Walking a nanobody across the surface of a fungal cupin protein

Target, a cupin type-2 domain-containing protein from Verticillium longisporum (possibly one domain of it): MPLRGPVSVTAYKKSTAEIVQIGPMTGYIYEDGSHTDTRVGCATLEIPPGVKGPPMHWHRFHDELFFIVKGTVRFSTPEGDTDLQAGELMVVPPRAVHTFSNPSETEGAEFYMTATPGYYIDYFRMLGKITADRAKLTTAETEHLMALFGTYPPEVESEP
Starting binder, a nanobody of 126 residues: QVQLQESGGGLVQAGGSLRLSCAASGNTLSISAIGWYRQAPGKERELVASISWFGYTNYADSVKGRFTISRDNAKNTVYLQMNSLKPEDTAVYYCAAATGGSFFAVEIEESEYVYWGQGTQVTVSS

Predicted complex (target, then binder):
């Protein structure tokens, strides 16, 4: 592909985006890396009122950029919490321990996220299938699946 | 490490109500689910209700429609509202917390609950 240029642009619309349910959250997958030679993936995630995201975790390989589209998103790290409003951005580089939540009990929130590289969009698809299938997983099985996507709980200080 | 403290147990007449509280402290952002279990004398411990970090709830069939689990995130506290109590609800009630990978499972096995409170007695008289 990089041996030829130019290439075509790709437009994504929310109305036709691939939808995944990740527990109570709704994800809209736009670019999964298939048009960017795996360099970039992107999605939005809607967080209902009062919903907490996952427990704290970190990523070995990818950066995440979170741009807030609607409402308030709380980002939590070992150092504390930061609330971001629409139009504000959080940068999460590899190895940064983080999670997010919607601190409002009454209003929905939404962020647009970019993952570099884009392989991480397939993790959202896997979580969507686990949610849809109502999977029962042990801690070990769950940690194994997370590790396949370079994602670790904070108790793991370096990958095996 | 997570510490759990139950409260709200006691003696109540059949048909009455109690609200149990489970206050969590320590590394509470690692918690992926809170469950209420109970154990009556001579019986195996059984799940009563659970609530995941997503807010997904599960109930034992024997308590559906009578018990409600809820969470106050600001206080790191989970409640079990127990209505229409019956003598067979008499047991020690335990709060338990799961951590880590259970966070994206919709149904959570008892073995995933790593931290347990000391228990609170609920006695329902006829």
């Amino acid at each position: 592909m990089p041996l030829r240029g130019p290439v075509s642009v790709t437009a994504y619309k929310k109305s036709t985006a691939e939808i995944v349910q990740i527990g109570p959250m709704t994800g809209y997958i736009y670019e999964d890396g298939s048009h960017t030679d795996t360099r970039v993936g992107c999605a939005t995630l809607e967080i209902p009122p009062g919903v907490k995201g996952p427990p704290m975790h970190w990523h070995r390989f990818h950066d995440e950029l979170f741009f807030i589209v609607k409402g308030t998103v709380r980002f939590s790290t070992p150092e504390g919490d930061t609330d971001l409003q629409a139009g504000e951005l959080m940068v999460v580089p590899p190895r940064a321990v983080h999670t997010f939540s919607n601190p409002s009990e009454t209003e929905g929130a939404e962020f647009y996220m970019t993952a570099t590289p884009g392989y991480y969009i397939d993790y959202f698809r896997m979580l969507g299938k686990i949610t849809a299938d109502r999977a029962k997983l042990t801690t070990a099985e769950t940690e194994h699946l997370m590790a396949l996507f370079g994602t670790y709980p904070p108790e793991v200080e370096s990958e095996p | 490490q997570v510490q759990l403290q139950e409260s709200g147990g006691g003696l109540v007449q059949a048909g009455g109500s109690l609200r149990l509280s489970c206050a969590a402290s320590g590394n509470t952002l690692s918690i992926s689910a809170i469950g209420w279990y109970r154990q009556a004398p001579g019986k195996e411990r059984e799940l009563v209700a659970s609530i995941s970090w997503f807010g997904y709830t599960n109930y034992a069939d024997s308590v559906k429609g009578r018990f409600t689990i809820s969470r106050d995130n600001a206080k790191n506290t989970v409640y079990l509202q127990m209505n229409s109590l019956k003598p067979e609800d008499t047991a020690v009630y335990y709060c338990a917390a799961a951590t880590g990978g259970s966070f994206f499972a919709v149904e959570i096995e008892e073995s995933e609950y790593v931290y347990w409170g000391q228990g609170t007695q609920v006695t329902v008289s006829s």

Residues in both chains were numbered sequentially from the first one shown, so the nanobody numbers do not follow an antibody scheme. Every structure and every verdict on binding here came from computation; nothing was measured in a laboratory.

The site on the target combined several surfaces. One was a loop running from Gly50 to His57, rich in proline. Next to it lay helical residues with greasy side chains, among them Leu127, Ile130, Leu145 and Met146. Around these sat a more polar stretch from Arg134 to Thr139, the strand residues Ile22 and Met25, and a tail segment from Thr151 to Val156.

In the starting model, the binder's Trp53, in CDR2, lay against target Pro54 and Pro55, and its side chain hydrogen-bonded to the backbone of Lys52 and Gly53. From CDR3, binder Phe103 covered the same prolines and Met146, while binder Phe104 sat among Leu127, Ile130, Leu137, Thr142 and Met146. This was the first template, and each variant below was compared with the template of its moment.

The first variant carried Phe54Tyr, in CDR2, and was predicted to weaken binding. Phe54 had rested on target Ile22, Gly23 and Pro24. With tyrosine there, the model no longer settled on a reliable placement, so no new contacts can be read from it. A plausible reason is that the added hydroxyl suited this mostly nonpolar spot poorly. Phe54 stayed in the template.

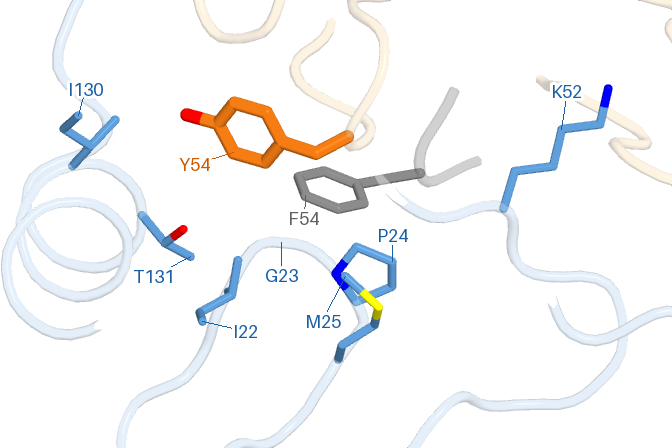
Phe54Tyr in close-up, with the old side chain in gray, the new one in orange, and target residues including Ile22, Gly23 and Pro24 in blue. In every panel, a dashed line is a polar contact in that particular model; the text goes by what most predictions agree on, which may be fewer bonds.

Next came Glu112Leu, near the end of CDR3, and this substitution too was predicted to weaken binding. Glu112 had hydrogen-bonded to target Thr139 and lain against it. The leucine variant gave no trustworthy pose. Leucine's side chain cannot form hydrogen bonds, so losing that link to Thr139 probably mattered. The template kept Glu112.

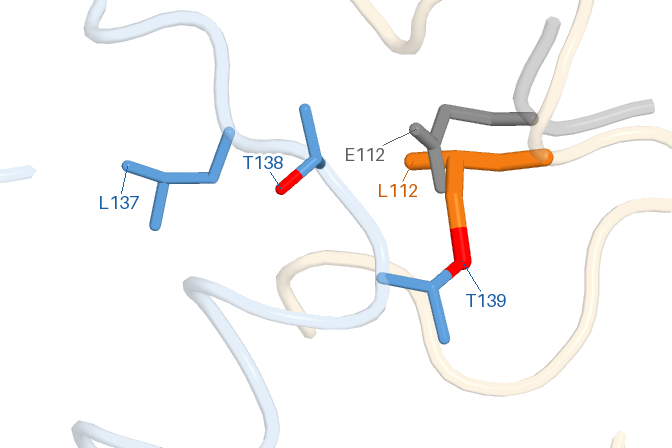
Glu112Leu beside target residues Leu137, Thr138 and Thr139.

Glu107Asp, also in CDR3, left predicted binding about the same. Glu107 had formed a salt bridge with target Lys136. Aspartate has the same charge on a shorter side chain, and it only grazed Lys136 and Leu137; binder Tyr56 also lost its contact with target Arg134. Presumably the salt bridge had added little overall. The template was unchanged.

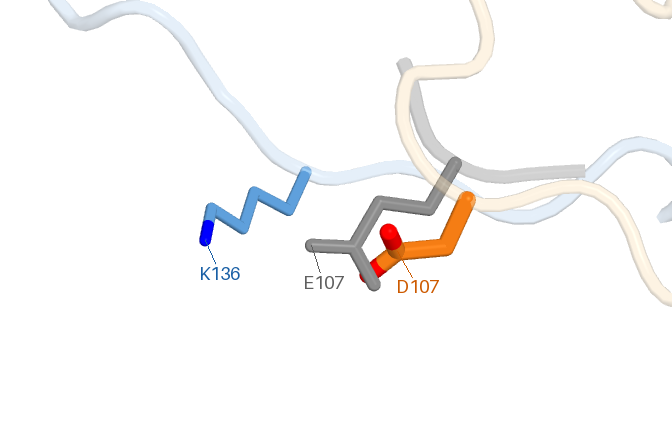
Glu107Asp near target Lys136, with the old binder laid onto the new pose.

The variant with Gly101Tyr, again in CDR3, was predicted to strengthen binding and became the new template. Glycine had offered only a backbone hydrogen bond to target Thr142. Tyr101 instead spread over Glu143, Met146, Pro153 and Val156, and binder Phe54 now reached Leu127 and Ile130 as well. The salt bridge from Glu107 to Lys136 disappeared. The likely gain was a broad aromatic side chain covering a surface that glycine, with no side chain, had left open.

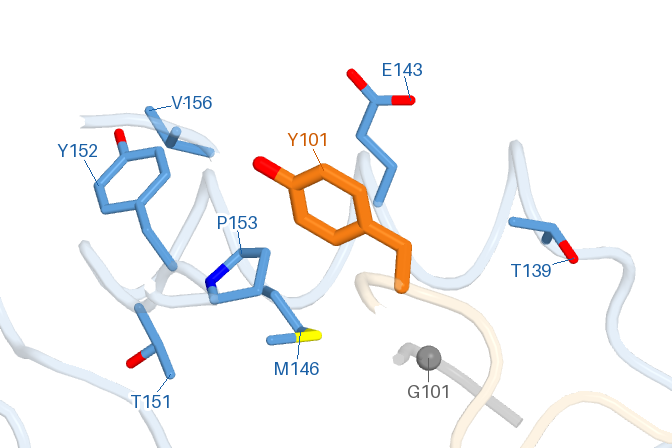
Gly101Tyr with target residues Glu143, Met146, Pro153 and Val156 among those drawn.

With Tyr101 in place, Phe54Leu was tried, and it was predicted to strengthen binding. Leu54 kept the contacts with target Ile22 and Gly23 but gave up those with Leu127 and Ile130. Elsewhere, binder Tyr101 gained Tyr152 and binder Phe103 gained His57. One reading is that a smaller, wholly nonpolar side chain fitted this spot more easily, which also agrees with the poor showing of tyrosine. Leu54 joined the template.

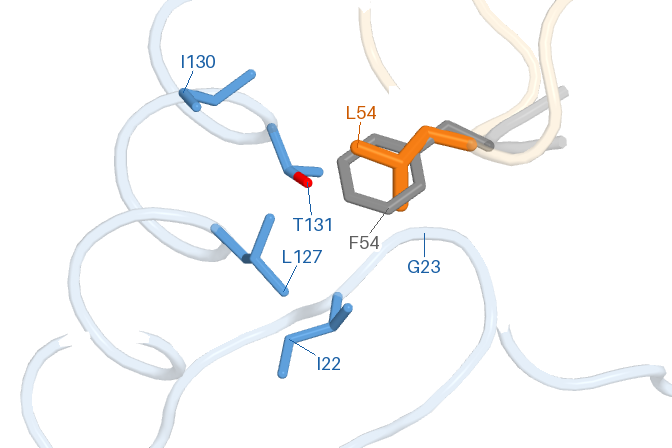
Phe54Leu with target residues Ile22, Gly23, Leu127, Ile130 and Thr131.

Ala105Gln, in the middle of CDR3, was predicted to weaken binding by a large margin. Ala105 had sat snugly against target Thr138 and Thr139. The glutamine side chain hydrogen-bonded to the backbone of Leu137 and Thr138, yet nearby binder residues lost ground: Ser102 its hydrogen bond to Thr139, and Phe103 its contacts with His57 and Pro153. The longer side chain probably crowded a close fit. Alanine was retained.

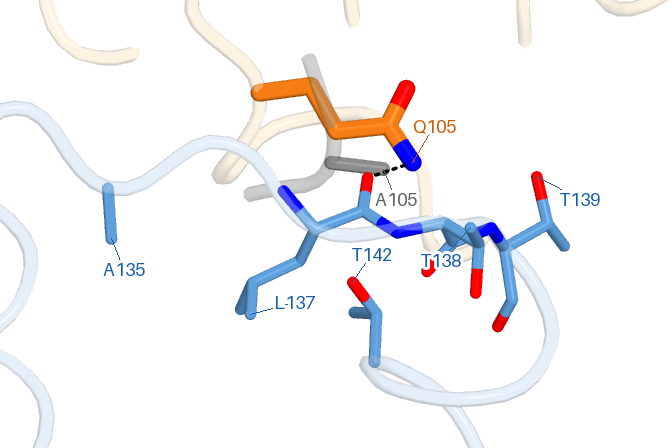
Ala105Gln among target residues Ala135, Leu137, Thr138, Thr139 and Thr142.

Position 101 was then revisited with Tyr101Arg, and predicted binding stayed about level. Arginine formed a salt bridge with target Glu143 and lay along Glu155, but tyrosine's contacts with Met146, Tyr152, Pro153 and Val156 were gone. It appears that a charge pairing roughly paid for the lost aromatic surface. The template kept Tyr101.

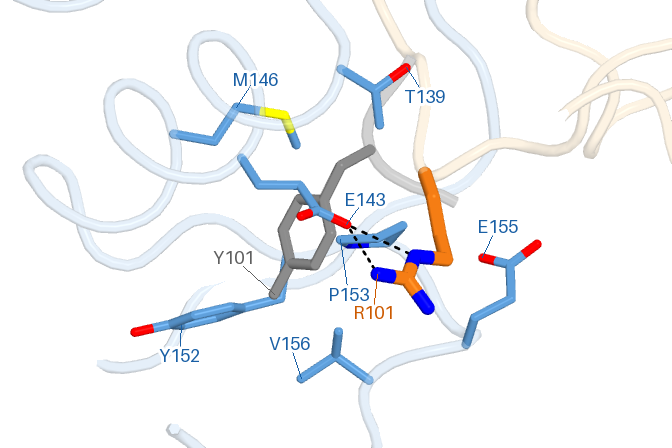
Tyr101Arg with target residues Glu143, Met146, Pro153 and Glu155 among those drawn.

In CDR1, Leu29Ile was predicted to weaken binding. Both side chains lay against target Met56, and the backbone hydrogen bond between position 29 and Met56 survived. The two residues are equally greasy and differ only in shape, and the contacts do not explain the drop. Leu29 remained.

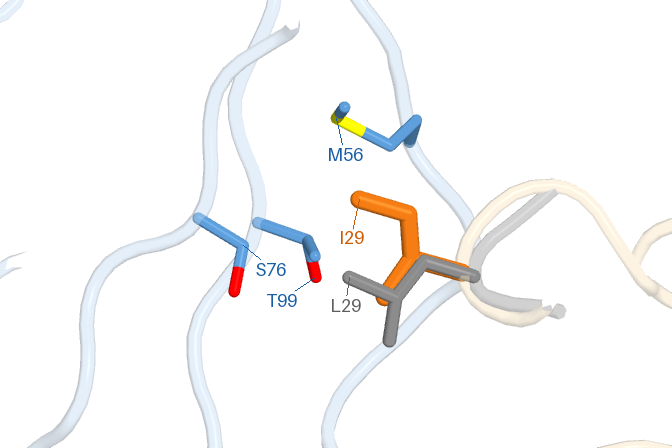
Leu29Ile near target residues Met56, Ser76 and Thr99.

A variant with Phe103Trp, in CDR3, was predicted to strengthen binding and replaced the template. Phe103 had touched target Pro55, His57, Met146 and Pro153. Trp103 held on to the first three, exchanged Pro153 for Pro54, and added Thr151. Some neighboring contacts were lost, including that of binder Tyr56 with Thr131. The larger aromatic surface of tryptophan probably suited this patch of prolines, histidine and methionine.

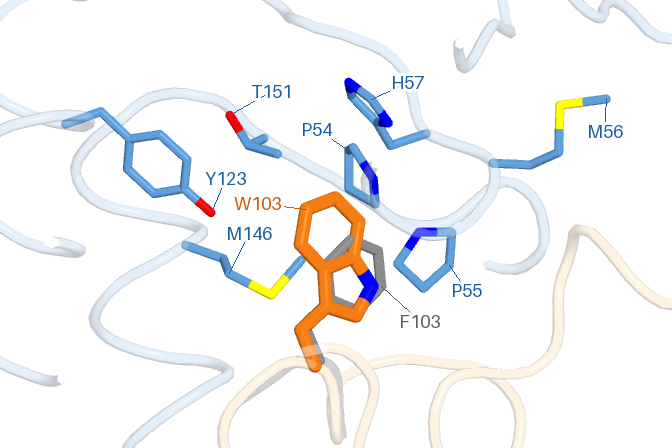
Phe103Trp with target residues including Pro54, Pro55, His57, Met146 and Thr151.

Ser30Thr, in CDR1, made little difference to predicted binding. Serine had come only marginally close to target Pro55, Met56 and Pro154, and threonine, one methyl group larger, was no better engaged. A small change at the rim of the interface would be expected to matter little. Serine stayed.

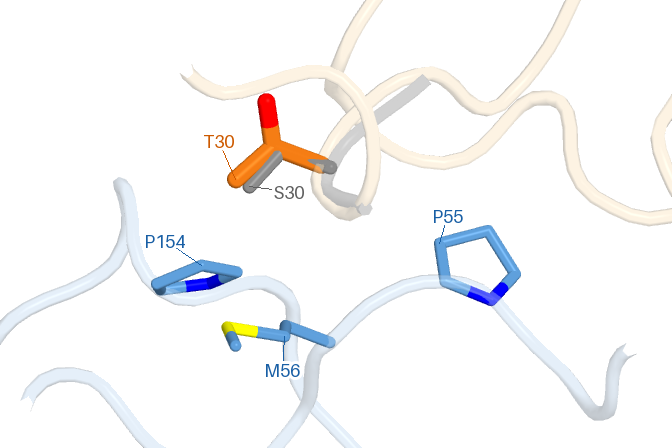
Ser30Thr near target residues Pro55, Met56 and Pro154.

Two positions along, Ser32Ile was predicted to weaken binding. Neither side chain had more than a glancing contact with the target, serine with Pro55 and isoleucine with Thr139. The visible changes were next door, where binder Leu29 lost its backbone hydrogen bond and its packing with Met56. Possibly the bulkier side chain disturbed the CDR1 loop. The template still carried Ser32.

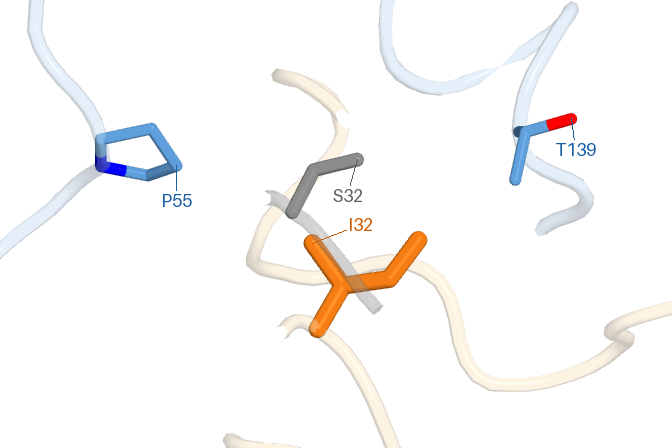
Ser32Ile with target residues Pro55 and Thr139.

Phe104Val, in CDR3, was predicted to weaken binding severely. Phe104 had filled a greasy pocket lined by target Leu127, Ile130, Leu137, Thr142, Leu145 and Met146. Valine reached only Ile130. It is nonpolar too, so size is the likely problem: it was too small to fill the space. Phe104 was kept.

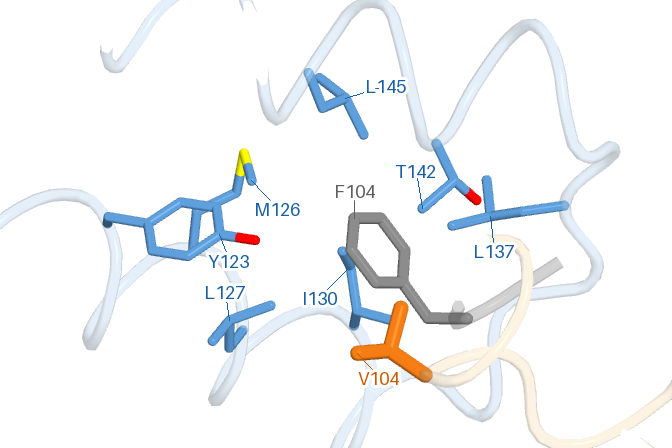
Phe104Val within the target pocket formed by residues including Leu127, Ile130, Leu137 and Leu145.

For Ile31Val, in CDR1, predicted binding was essentially unchanged. Both side chains merely skirted target Pro55, and they differ by a single methylene group, so a flat result is unsurprising. The template did not change.

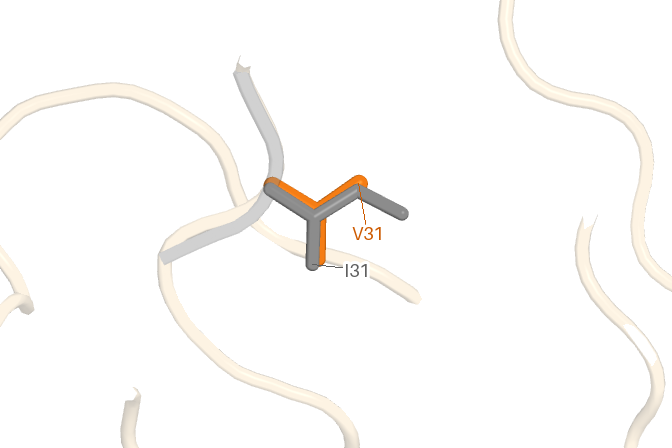
Ile31Val in CDR1, where no target residue is close enough to be drawn.

Ile108Lys, in CDR3, was predicted to weaken binding greatly. Isoleucine had hardly met target Thr139, whereas lysine hydrogen-bonded to it. Even so, binder Leu29 lost its contacts with Met56, and Trp53 came away from Pro55. Perhaps a charged side chain was poorly tolerated where a greasy one had been, though the contacts show this only indirectly. Ile108 stayed in place.

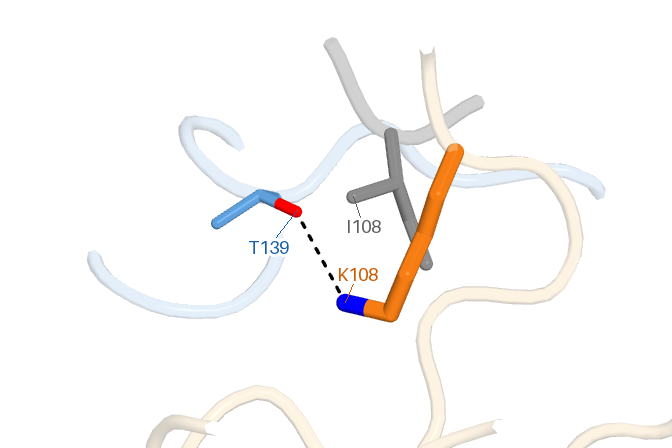
Ile108Lys beside target Thr139.

Tyr56Leu, in CDR2, was predicted to strengthen binding by a large margin, and it entered the template. The tyrosine side chain had hydrogen-bonded to the backbone of target Ile130 and Thr131 and lain on Ile130. Leu56 gave up those bonds and rested on Arg134, while binder Leu54 picked up Ile130. A compact nonpolar side chain may simply have fitted better here, but the listed contacts do not account for so large a gain.

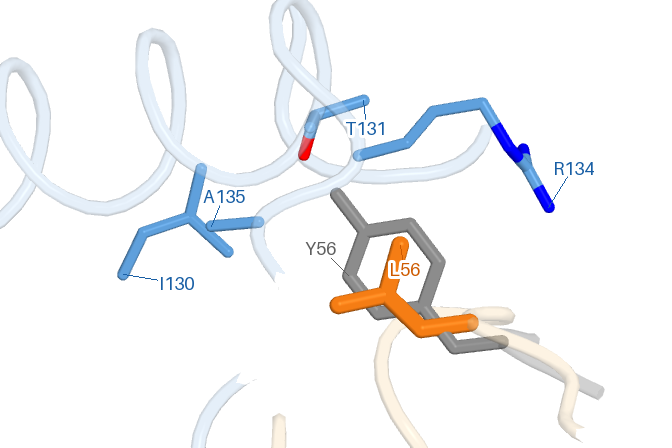
Tyr56Leu with target residues Ile130, Thr131, Arg134 and Ala135.

That variant was the best design overall, with Phe54Leu + Tyr56Leu + Gly101Tyr + Phe103Trp relative to the start, and its predicted binding was far stronger than the starting design's.

Final binder: QVQLQESGGGLVQAGGSLRLSCAASGNTLSISAIGWYRQAPGKERELVASISWLGLTNYADSVKGRFTISRDNAKNTVYLQMNSLKPEDTAVYYCAAATGYSWFAVEIEESEYVYWGQGTQVTVSS

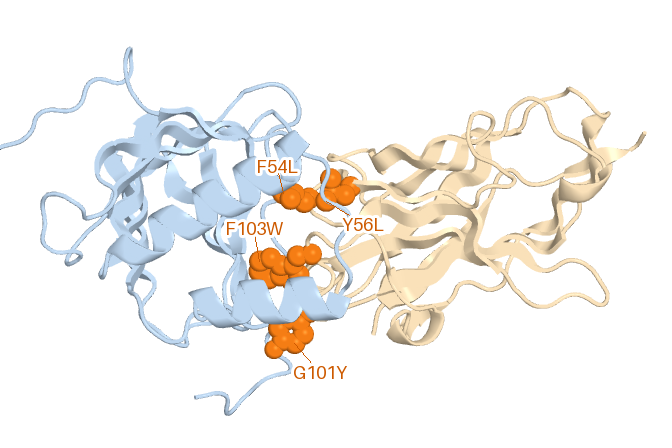
The whole final complex, with the target in pale blue, the binder in pale orange, and the side chains that differ from the start as orange spheres.

For this target, the predictions favor a binder whose CDR3 supplies broad aromatic surface. Position 104 needs phenylalanine's bulk to fill the pocket around Leu127, Ile130 and Leu145. Tryptophan at 103 suits the prolines, His57 and Met146. At 101, tyrosine covers Met146, Pro153 and Val156, though arginine paired with Glu143 was predicted to do about as well. In CDR2, leucine is favored at 54 and 56, with the reason at 56 still unclear, and Trp53 holds the proline loop in the final model, although it was never varied.

Position 105 favors a small alanine, and 112 favors a glutamate that can hydrogen-bond to Thr139. Leu29 is best left alone. The predictions advise against a hydroxyl on the ring at 54, a long polar side chain at 105, a charge at 108, and a bulky greasy residue at 32. Positions 30, 31 and 107 tolerated conservative changes, so they seem less promising places to look for gains. A new hydrogen bond, as at 105 and 108, did not make up for a disturbed fit.